How do you grip a protein surface that mixes greasy side chains, charges and bare backbone? This site on a DUF4882 family protein from Acinetobacter guillouiae spreads all of them over a helix, several strands and their loops, and an antibody Fv has to match each with suitable chemistry. Every structure and binding effect here is computed rather than measured, and may be mistaken.

The target sequence is: MLEPHQYHASTSSFAQSYKNYINGTNNTILGDKNLSSTGMYAVELKIDNFADIPIGSHSGNQSGVYTLGYNFYGIKNGNLKYGGFVWLTNSDDTKTKKVYVSFSDLGAGINYEKEFDIAYSSANNYKIGLYLDQDSKQIGINLNGIDKGYINNTPLSDSATQISFQMFGLVGGYPTSLIGTYQPRETLIFERSQMTLNYSSNTKDICENTI

The starting Fv is: VH: DVQLQESGPSLVKPSQTLSLTCSVTGDSIADDHWSWIRKFPGNRLEYMGYVSDSGAGLYNPSLKSRISITRDTSKNQYYLDLNSVTTEDTATYYCANFPLNYWGQGTLVTVSA VL: DIVLTQSPATLSVTPGNSVSLSCRASQSVVDLLHWYQQKSHESPRLLIKADNQRASGIPSRFSGSGSGTDFTLSINSVETEDFGMYFCQQAQKFIFTFGGGTKLEIK

A model of the two together, with the target as the first chain:
């Protein structure tokens, strides 16, 4: 039995324009936040109470999986330039937590992906920093204060001038009796003064870049 | 309204190249990605690939050595070339926009001797 | 690749009854699982987008549900015009993939 939980950050310009794009009523995609063509930007995901799930807690033939994080999309001049995700997963089959970072450079046709095992935190709290180097056209990640570097080893074919995030939380394969037992909280932090991970000097936020 | 229409031969001999054209009306192809999909006998759909907004062709790995997808923005057309066909390439071929919400009518291509 | 497994392969139904079609993904899909209808001699038509949102002009008897790896297309009170093939499709990760399809046919 599944207990689906999905949510998005807002009824945003991206959400509406992308729905219209896939429904065929509009060819222009709008992002939610502006990016300068230069400089370094960061967005920080805070996850609280993401405990391990019990072995065998899934129902039926599915593994029990809890997945948090976001999809992200880079846009320039109304066109989608890249899209991907940053996901933190928890699985009852292997008792492992992993961070998956994946994105596609649509203009170059190159997929980039990495996965990282993530160490147990005594409070089951995690922080994931995504940083956007607009100068080198690379996207990197910081996990719990450890810089993992750029994910793409080749510059993106085009940098984005707008970006959007769709946060979600979902549970697969859990019986309903586990509802309320594993209730992590996720917060996407856009304001630099509230971020706690270290980034390169002169890293900016996108808090006031709302379109 | 975006409309797509496939054109090309309905019969191709084994070992030859299957070449199809998709003509697009109602919008310019220059600023988006454009797809080819095929449907085999027995109703299985396969996404073949797309030509990107930069003109790069991006392909299903199962077809990589045999497939080329290109475009001509001055004619508002994009193209499928599939080399070295066999009878297993017999299918209905569709062009579609990248999110697959506009489809052409499809063209059946039979590969036989 | 994300593998989509649809079941049942064929579903026979008397018009007026309700049915559910299953699509299971080998990896999580978030807001990017779509459903298509294809009638004989027609192109596929977008039916449900973003897991659960009806495309423009689709009757309310069609609904999508599920998330993560398990998705369901429900048809409430099947009409004779509904017979044909139904496919799920994921756009989470390139290469895009389709399920094997469910044929809905008259009982």
């Amino acid at each position: 039995m599944l207990e689906p939980h999905q949510y998005h950050a807002s009824t945003s310009s991206f959400a509406q324009s992308y729905k219209n794009y896939i429904n065929g009523t509009n060819n222009t995609i709008l992002g939610d936040k502006n990016l300068s063509s230069t400089g370094m930007y960061a967005v920080e995901l805070k996850i609280d109470n993401f405990a391990d799930i019990p072995i065998g807690s899934h129902s039926g033939n599915q593994s029990g999986v809890y997945t948090l994080g976001y999809n992200f999309y880079g846009i320039k001049n109304g066109n989608l330039k890249y899209g991907g995700f940053v996901w933190l997963t928890n699985s009852d089959d292997t008792k492992t937590k992993k961070v998956y970072v994946s994105f596609s450079d649509l203009g170059a046709g190159i997929n980039y992906e990495k996965e990282f095992d993530i160490a147990y935190s005594s409070a089951n709290n995690y922080k994931i920093g995504l940083y956007l180097d607009q100068d080198s056209k690379q996207i990197g990640i910081n996990l719990n204060g450890i810089d993992k570097g750029y994910i793409n080893n080749t510059p993106l074919s085009d940098s984005a001038t707008q970006i959007s995030f769709q946060m979600f939380g979902l549970v697969g394969g859990y019986p309903t009796s586990l509802i309320g037992t594993y209730q992590p909280r996720e917060t996407l932090i856009f304001e630099r003064s509230q971020m706690t991970l270290n980034y390169s000097s002169n890293t900016k936020d996108i808090c006031e870049n709302t379109i | 309204d975006v409309q797509l229409q496939e054109s090309g031969p309905s019969l191709v001999k084994p070992s030859q190249t299957l070449s199809l054209t998709c003509s697009v009306t109602g919008d310019s192809i220059a600023d988006d990605h454009w797809s080819w999909i095929r449907k085999f006998p027995g109703n299985r759909l396969e996404y073949m690939g797309y030509v990107s907004d930069s003109g790069a062709g991006l392909y299903n790995p199962s077809l990589k050595s045999r497939i080329s997808i290109t475009r001509d923005t001055s004619k508002n057309q994009y193209y499928l070339d599939l080399n070295s066909v066999t009878t297993e390439d017999t299918a209905t071929y569709y062009c579609a926009n990248f999110p697959l919400n506009y489809w052409g009518q499809g063209t059946l291509v039979t590969v036989s001797a | 690749d994300i593998v989509l497994t649809q079941s049942p392969a064929t579903l026979s139904v008397t018009p007026g009854n309700s049915v559910s079609l299953s699509c299971r993904a080998s990896q999580s899909v978030v807001d990017l699982l779509h459903w298509y209808q294809q009638k004989s001699h027609e192109s596929p038509r977008l039916l449900i987008k973003a897991d659960n949102q009806r495309a423009s002009g689709i009757p309310s008897r069609f609904s999508g549900s599920g998330s993560g790896t398990d998705f369901t297309l429900s048809i409430n009170s099947v009409e004779t015009e509904d017979f044909g093939m139904y496919f799920c499709q994921q756009a989470q990760k390139f290469i895009f993939t389709f399920g094997g399809g469910t044929k809905l046919e008259i009982k």

Numbering runs sequentially along each chain, not by an antibody scheme. Each mutant is built on and compared with the current lead, the best design so far, which at first is the starting Fv.

Carrying L to R at heavy-chain position 58 and V to T at light-chain position 30, the Fv is probably a far weaker binder than the current lead. In the lead, heavy-chain L58 rests against target G109, while light-chain V30 touches target F168 and hydrogen-bonds to N71 through its backbone. The mutant cannot be placed reliably, and this pair alone does not reveal which substitution is responsible.

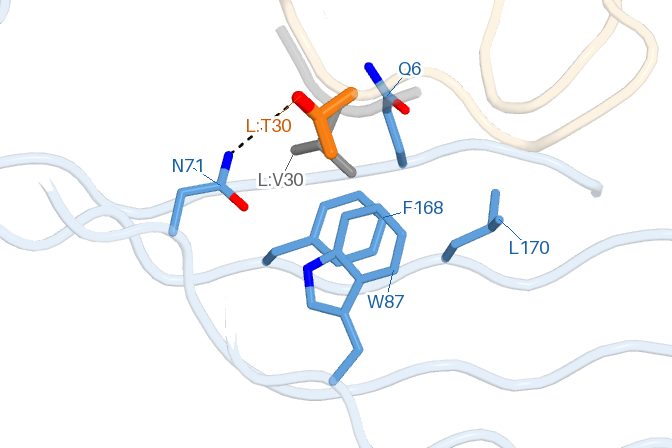
Light-chain V to T at position 30 near target N71, W87 and F168, with the old side chain gray, the new one orange and the target blue. Only one of the repeated predictions is pictured each time, with dashes for its possible hydrogen bonds; the description keeps to bonds found in a majority of the models.

As for S to P at heavy-chain position 54, predicted binding ends up much worse. This CDR-H2 serine hydrogen-bonds to the backbone of target G107. Proline has no hydroxyl to offer and constrains its own loop, either of which could explain why no dependable complex emerges.

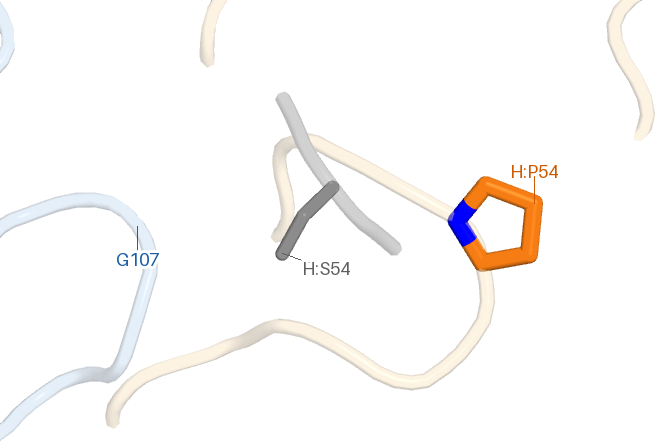
Heavy-chain S to P at position 54 beside target G107, laid onto the earlier pose.

When L to R at heavy-chain position 58 is applied with Q to V at light-chain position 92, binding should weaken sharply. Light-chain Q92 hydrogen-bonds to target N71 and lies against W87, and valine cannot make that side-chain bond. The fit is uncertain, but with arginine again replacing the leucine over target G109, valine cannot be judged separately.

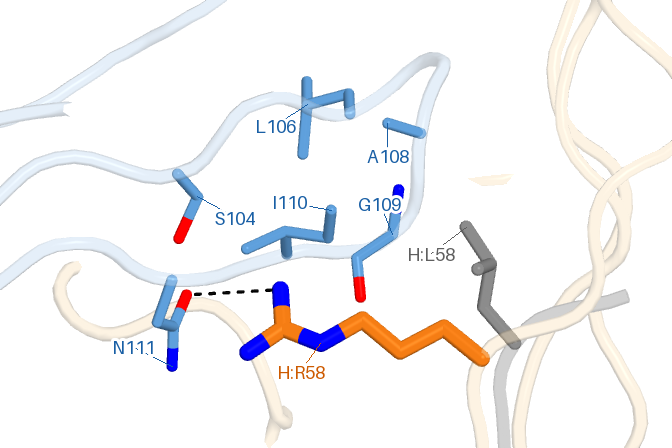
Heavy-chain L to R at position 58 near target L106, G109 and N111.

With D to L at both heavy-chain positions 27 and 31, the Fv probably binds far more weakly. In CDR-H1, D27 hydrogen-bonds to target N27, and the backbone of D31 bonds to target N79. The leucines remove charge from this polar patch and yield no trustworthy complex, though either one could be the cause.

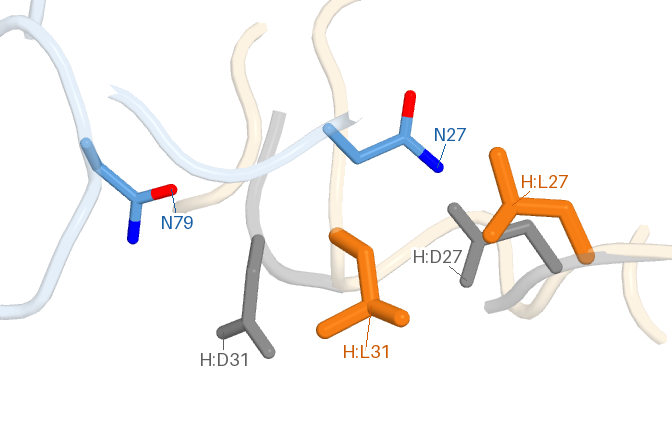
Heavy-chain D to L at positions 27 and 31 near target N27 and N79, laid onto the earlier pose.

For D to E at heavy-chain position 32 with Q to G at light-chain position 92, the predicted result is much poorer binding. Heavy-chain D32 nestles against target Y21 and hydrogen-bonds to it. Glutamate keeps the charge but may overreach, while glycine removes the light-chain side chain that meets target N71 and W87. No clear binding mode remains to tell these effects apart.

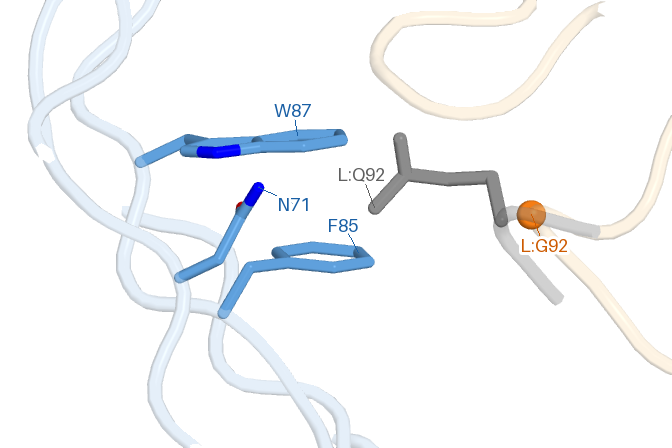
Light-chain Q to G at position 92 near target N71, F85 and W87.

When D to I at heavy-chain position 27 joins V to T at light-chain position 30, binding should strengthen. Heavy-chain I27 gives up the hydrogen bond to target N27 and only grazes it, and heavy-chain N101 loses its bond to the backbone of target Y21. Light-chain T30 still meets target F168 and hydrogen-bonds to N71. Threonine is valine's shape with a hydroxyl, which plausibly suits a spot between an aromatic ring and an amide, though the credit cannot be divided. Both substitutions enter the current lead.

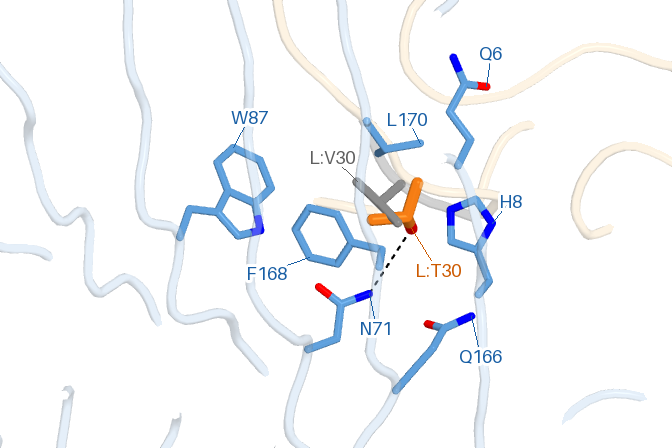
Light-chain V to T at position 30 among target N71, W87, Q166 and F168.

Carrying only L to R at heavy-chain position 58, the Fv is probably a far weaker binder. The leucine's contact with target G109 gives way to an unresolved complex. A glycine offers a flat surface and no countercharge, likely a poor partner for arginine. This substitution may be enough to explain both earlier mutants that contained it.

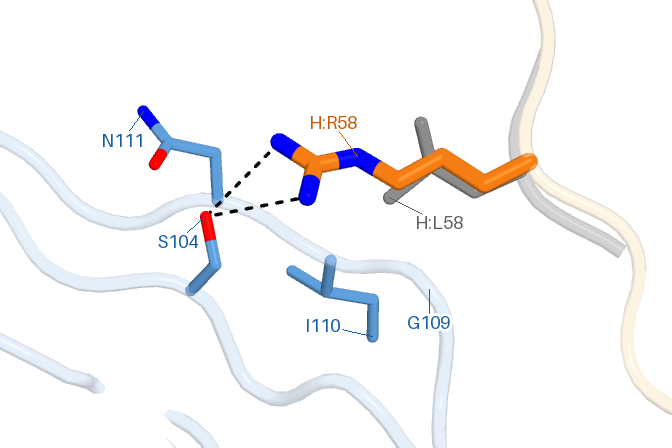
Heavy-chain L to R at position 58 near target S104, G109, I110 and N111.

As for D to S at heavy-chain position 31 with S to I at light-chain position 56, the Fv is expected to bind worse. In the current lead, the aspartate only skims target N79 and the serine has no stable partner. Now heavy-chain S31 hydrogen-bonds to target N27 and light-chain I56 touches target N23. But the whole Fv shifts: light-chain Q92 leaves target N71 and W87 for F85, and heavy-chain A56 leaves target A108. The local gains seem not to repay those losses.

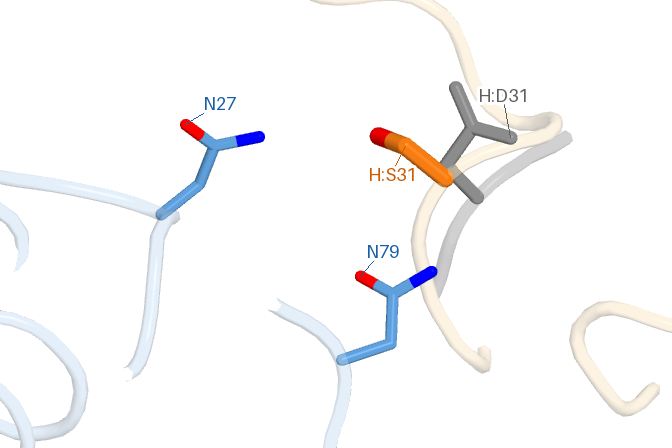
Heavy-chain D to S at position 31 near target N27 and N79.

Apply S to Y at heavy-chain position 52 and K to Y at light-chain position 49, and binding should fall steeply. Heavy-chain S52 tucks against target G107 and bonds to its backbone, while the light-chain framework residue K49 lies along target I22 and N23. A bulky ring could crowd either spot, but the model is too uncertain to say which.

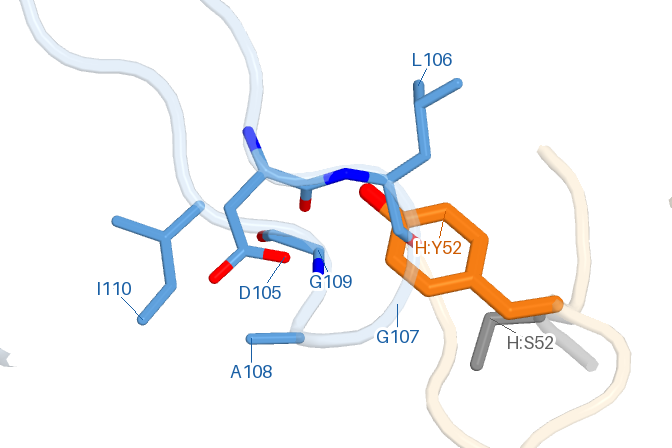
Heavy-chain S to Y at position 52 near target L106, G107 and A108, laid onto the earlier pose.

With S to K at heavy-chain position 54, the Fv is probably much weaker than the current lead, and it finds no convincing orientation. Lysine can donate hydrogen bonds, but it is far longer than the serine that reaches target G107, and it brings positive charge near target K81. Together with the proline result, this suggests a need for a short donor.

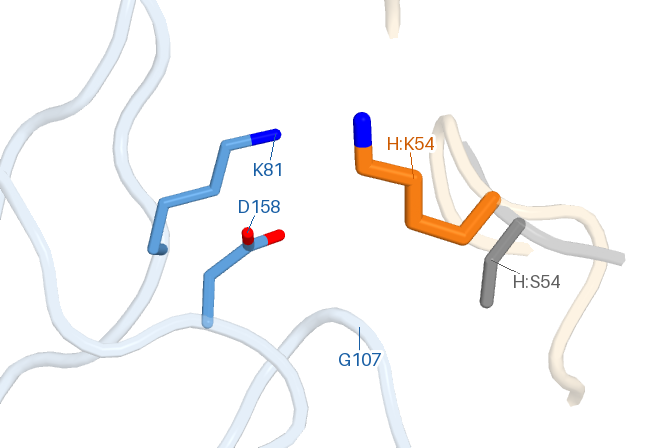
Heavy-chain S to K at position 54 near target K81, G107 and D158, laid onto the earlier pose.

As for Q to T at light-chain position 53, predicted binding improves. The glutamine leans on target K19, whereas threonine makes no lasting contact. Elsewhere, light-chain H34 gains hydrogen bonds to target N23 and the I22 backbone, and heavy-chain N101 gains one to the target G24 backbone, although light-chain K49 lets go of I22. The shorter side chain may let the Fv settle differently against the helix. This mutant becomes the current lead.

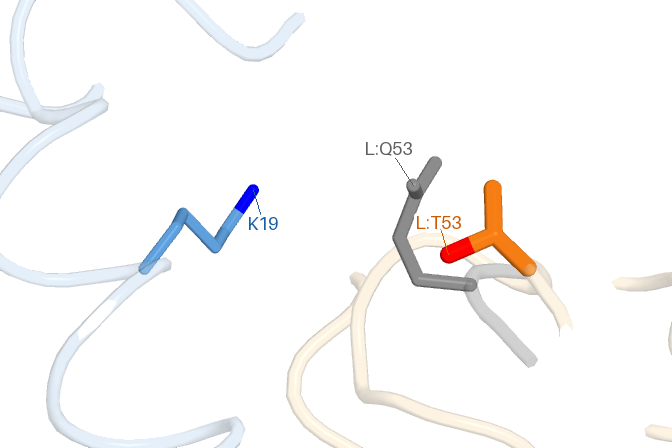
Light-chain Q to T at position 53 beside target K19.

When S to G at heavy-chain position 54 is combined with F to G at light-chain position 94, binding should weaken drastically. The serine's bond to target G107 is forfeited, along with a CDR-L3 ring that only brushes target S104 and N111. Glycines also make loops floppier, which may contribute to the lack of a settled complex.

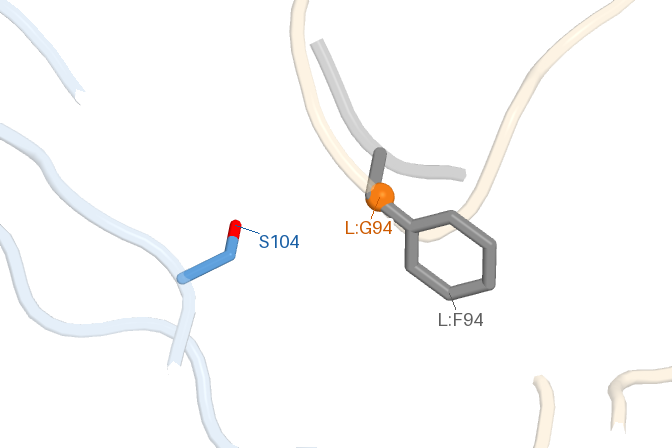
Light-chain F to G at position 94 near target S104.

Carrying H to F at light-chain position 34 and A to M at light-chain position 91, the Fv is probably a stronger binder. Both positions touch target I22 before and after. Phenylalanine sacrifices the histidine's hydrogen bonds to I22 and N23, but with methionine it gives the isoleucine more hydrophobic surroundings, a likely source of the gain. Heavy-chain N101 moves its hydrogen bond from the target G24 backbone to that of I22, while light-chain K93 and F94 pick up target F85 and L80, respectively. The current lead takes on both substitutions.

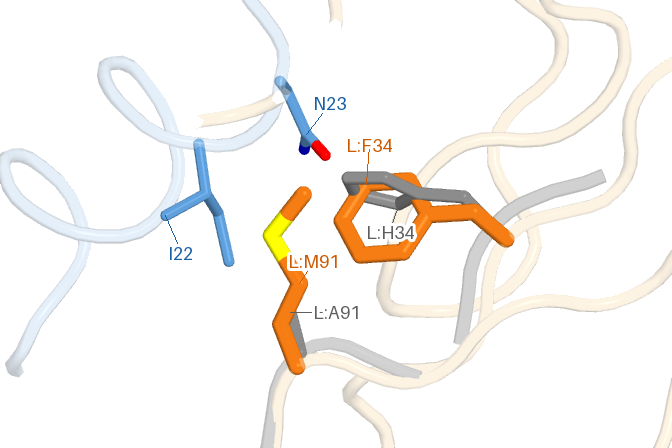
Light-chain H to F at position 34 and A to M at position 91 near target I22 and N23.

For D to Q at heavy-chain position 53 with F to G at light-chain position 94, computed binding ends up far worse, with no reliable arrangement. Neutral glutamine cannot keep the aspartate's salt bridge to target K81. Light-chain F94 by now sits against target L80, G83, S104 and L106, so glycine would leave a hollow. Either loss could be decisive.

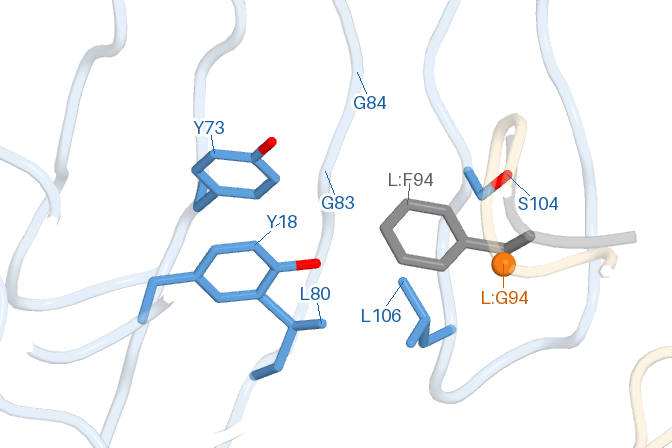
Light-chain F to G at position 94 among target L80, G83, S104 and L106, laid onto the earlier pose.

When A to F at heavy-chain position 56 accompanies F to S at light-chain position 94, binding should drop sharply. Heavy-chain A56 fits against target A108, where a ring may lack room, and serine cannot fill the space between target L80 and L106. The complex is again ill-defined. Every mutant lacking light-chain F94 fares badly, though each has a second substitution.

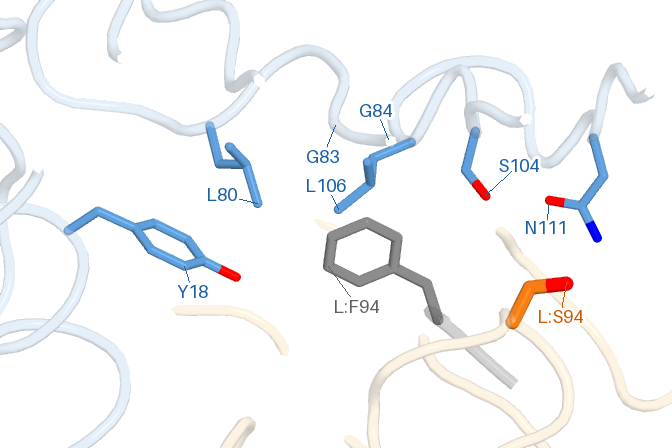
Light-chain F to S at position 94 among target L80, G83, S104 and L106, laid onto the earlier pose.

With Y to D at heavy-chain position 50, the Fv is probably weaker. Tyrosine both covers target L106 and hydrogen-bonds to its backbone, and the short, charged aspartate does neither. Heavy-chain S52 also loses target G107, and heavy-chain P99 loses target Y21. A new salt bridge from light-chain D51 to target K19 apparently fails to compensate.

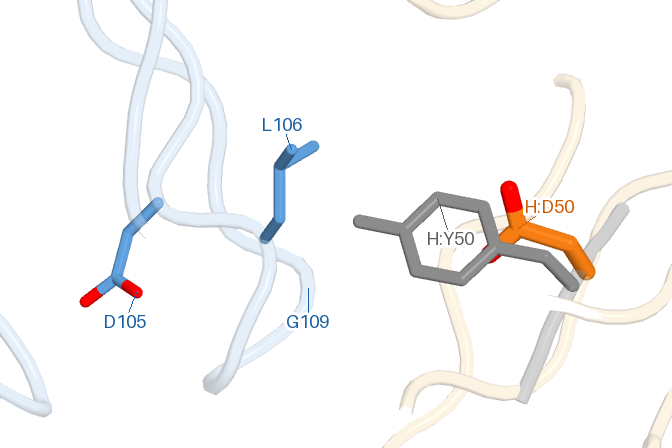
Heavy-chain Y to D at position 50 near target D105, L106 and G109.

As for D to K at heavy-chain position 32 with T to E at light-chain position 30, predicted binding is much worse. Lysine reverses the charge that faces target Y21, and glutamate puts a longer, charged side chain by target N71 and F168. Both are plausible mismatches, but without a credible complex neither can be singled out.

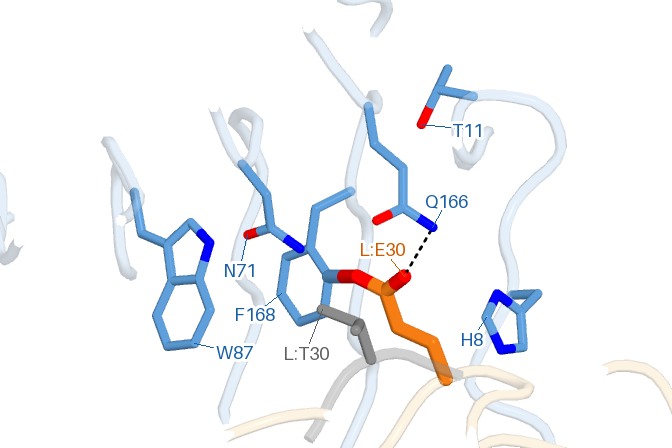
Light-chain T to E at position 30 near target N71, W87 and F168.

The best design overall therefore carries heavy-chain I27 and light-chain T30, F34, T53 and M91. Its interface is modelled with confidence, and it is predicted to bind far better than the starting Fv.

Its sequence is: VH: DVQLQESGPSLVKPSQTLSLTCSVTGISIADDHWSWIRKFPGNRLEYMGYVSDSGAGLYNPSLKSRISITRDTSKNQYYLDLNSVTTEDTATYYCANFPLNYWGQGTLVTVSA VL: DIVLTQSPATLSVTPGNSVSLSCRASQSVTDLLFWYQQKSHESPRLLIKADNTRASGIPSRFSGSGSGTDFTLSINSVETEDFGMYFCQQMQKFIFTFGGGTKLEIK

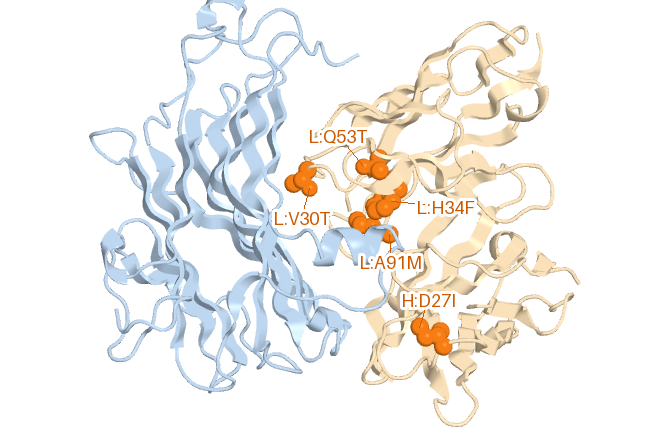
The final complex, with the target pale blue, the Fv pale orange and the side chains that differ from the start as orange spheres.

The predictions favor hydrophobic side chains around target I22, supplied by light-chain F34 and M91 and heavy-chain P99, with the shorter threonine at light-chain position 53. Along target L106 to G109, they favor an aromatic hydrogen-bond donor at heavy-chain position 50, small hydroxyls at 52 and 54, and leucine at 58. The clearest things to avoid, each tested alone, are on this stretch of the heavy chain: aspartate at 50, proline or lysine at 54, and arginine at 58.

The remaining preferences are less certain because they rest on paired substitutions. The models favor heavy-chain aspartates at 32 and 53 for target Y21 and K81, a compact neutral residue at light-chain position 30 for target N71 and F168, glutamine at light-chain 92 for target N71 and W87, and a ring at light-chain 94 for target L80 and L106. Across the site, a good overall fit appears to matter more than adding hydrogen bonds.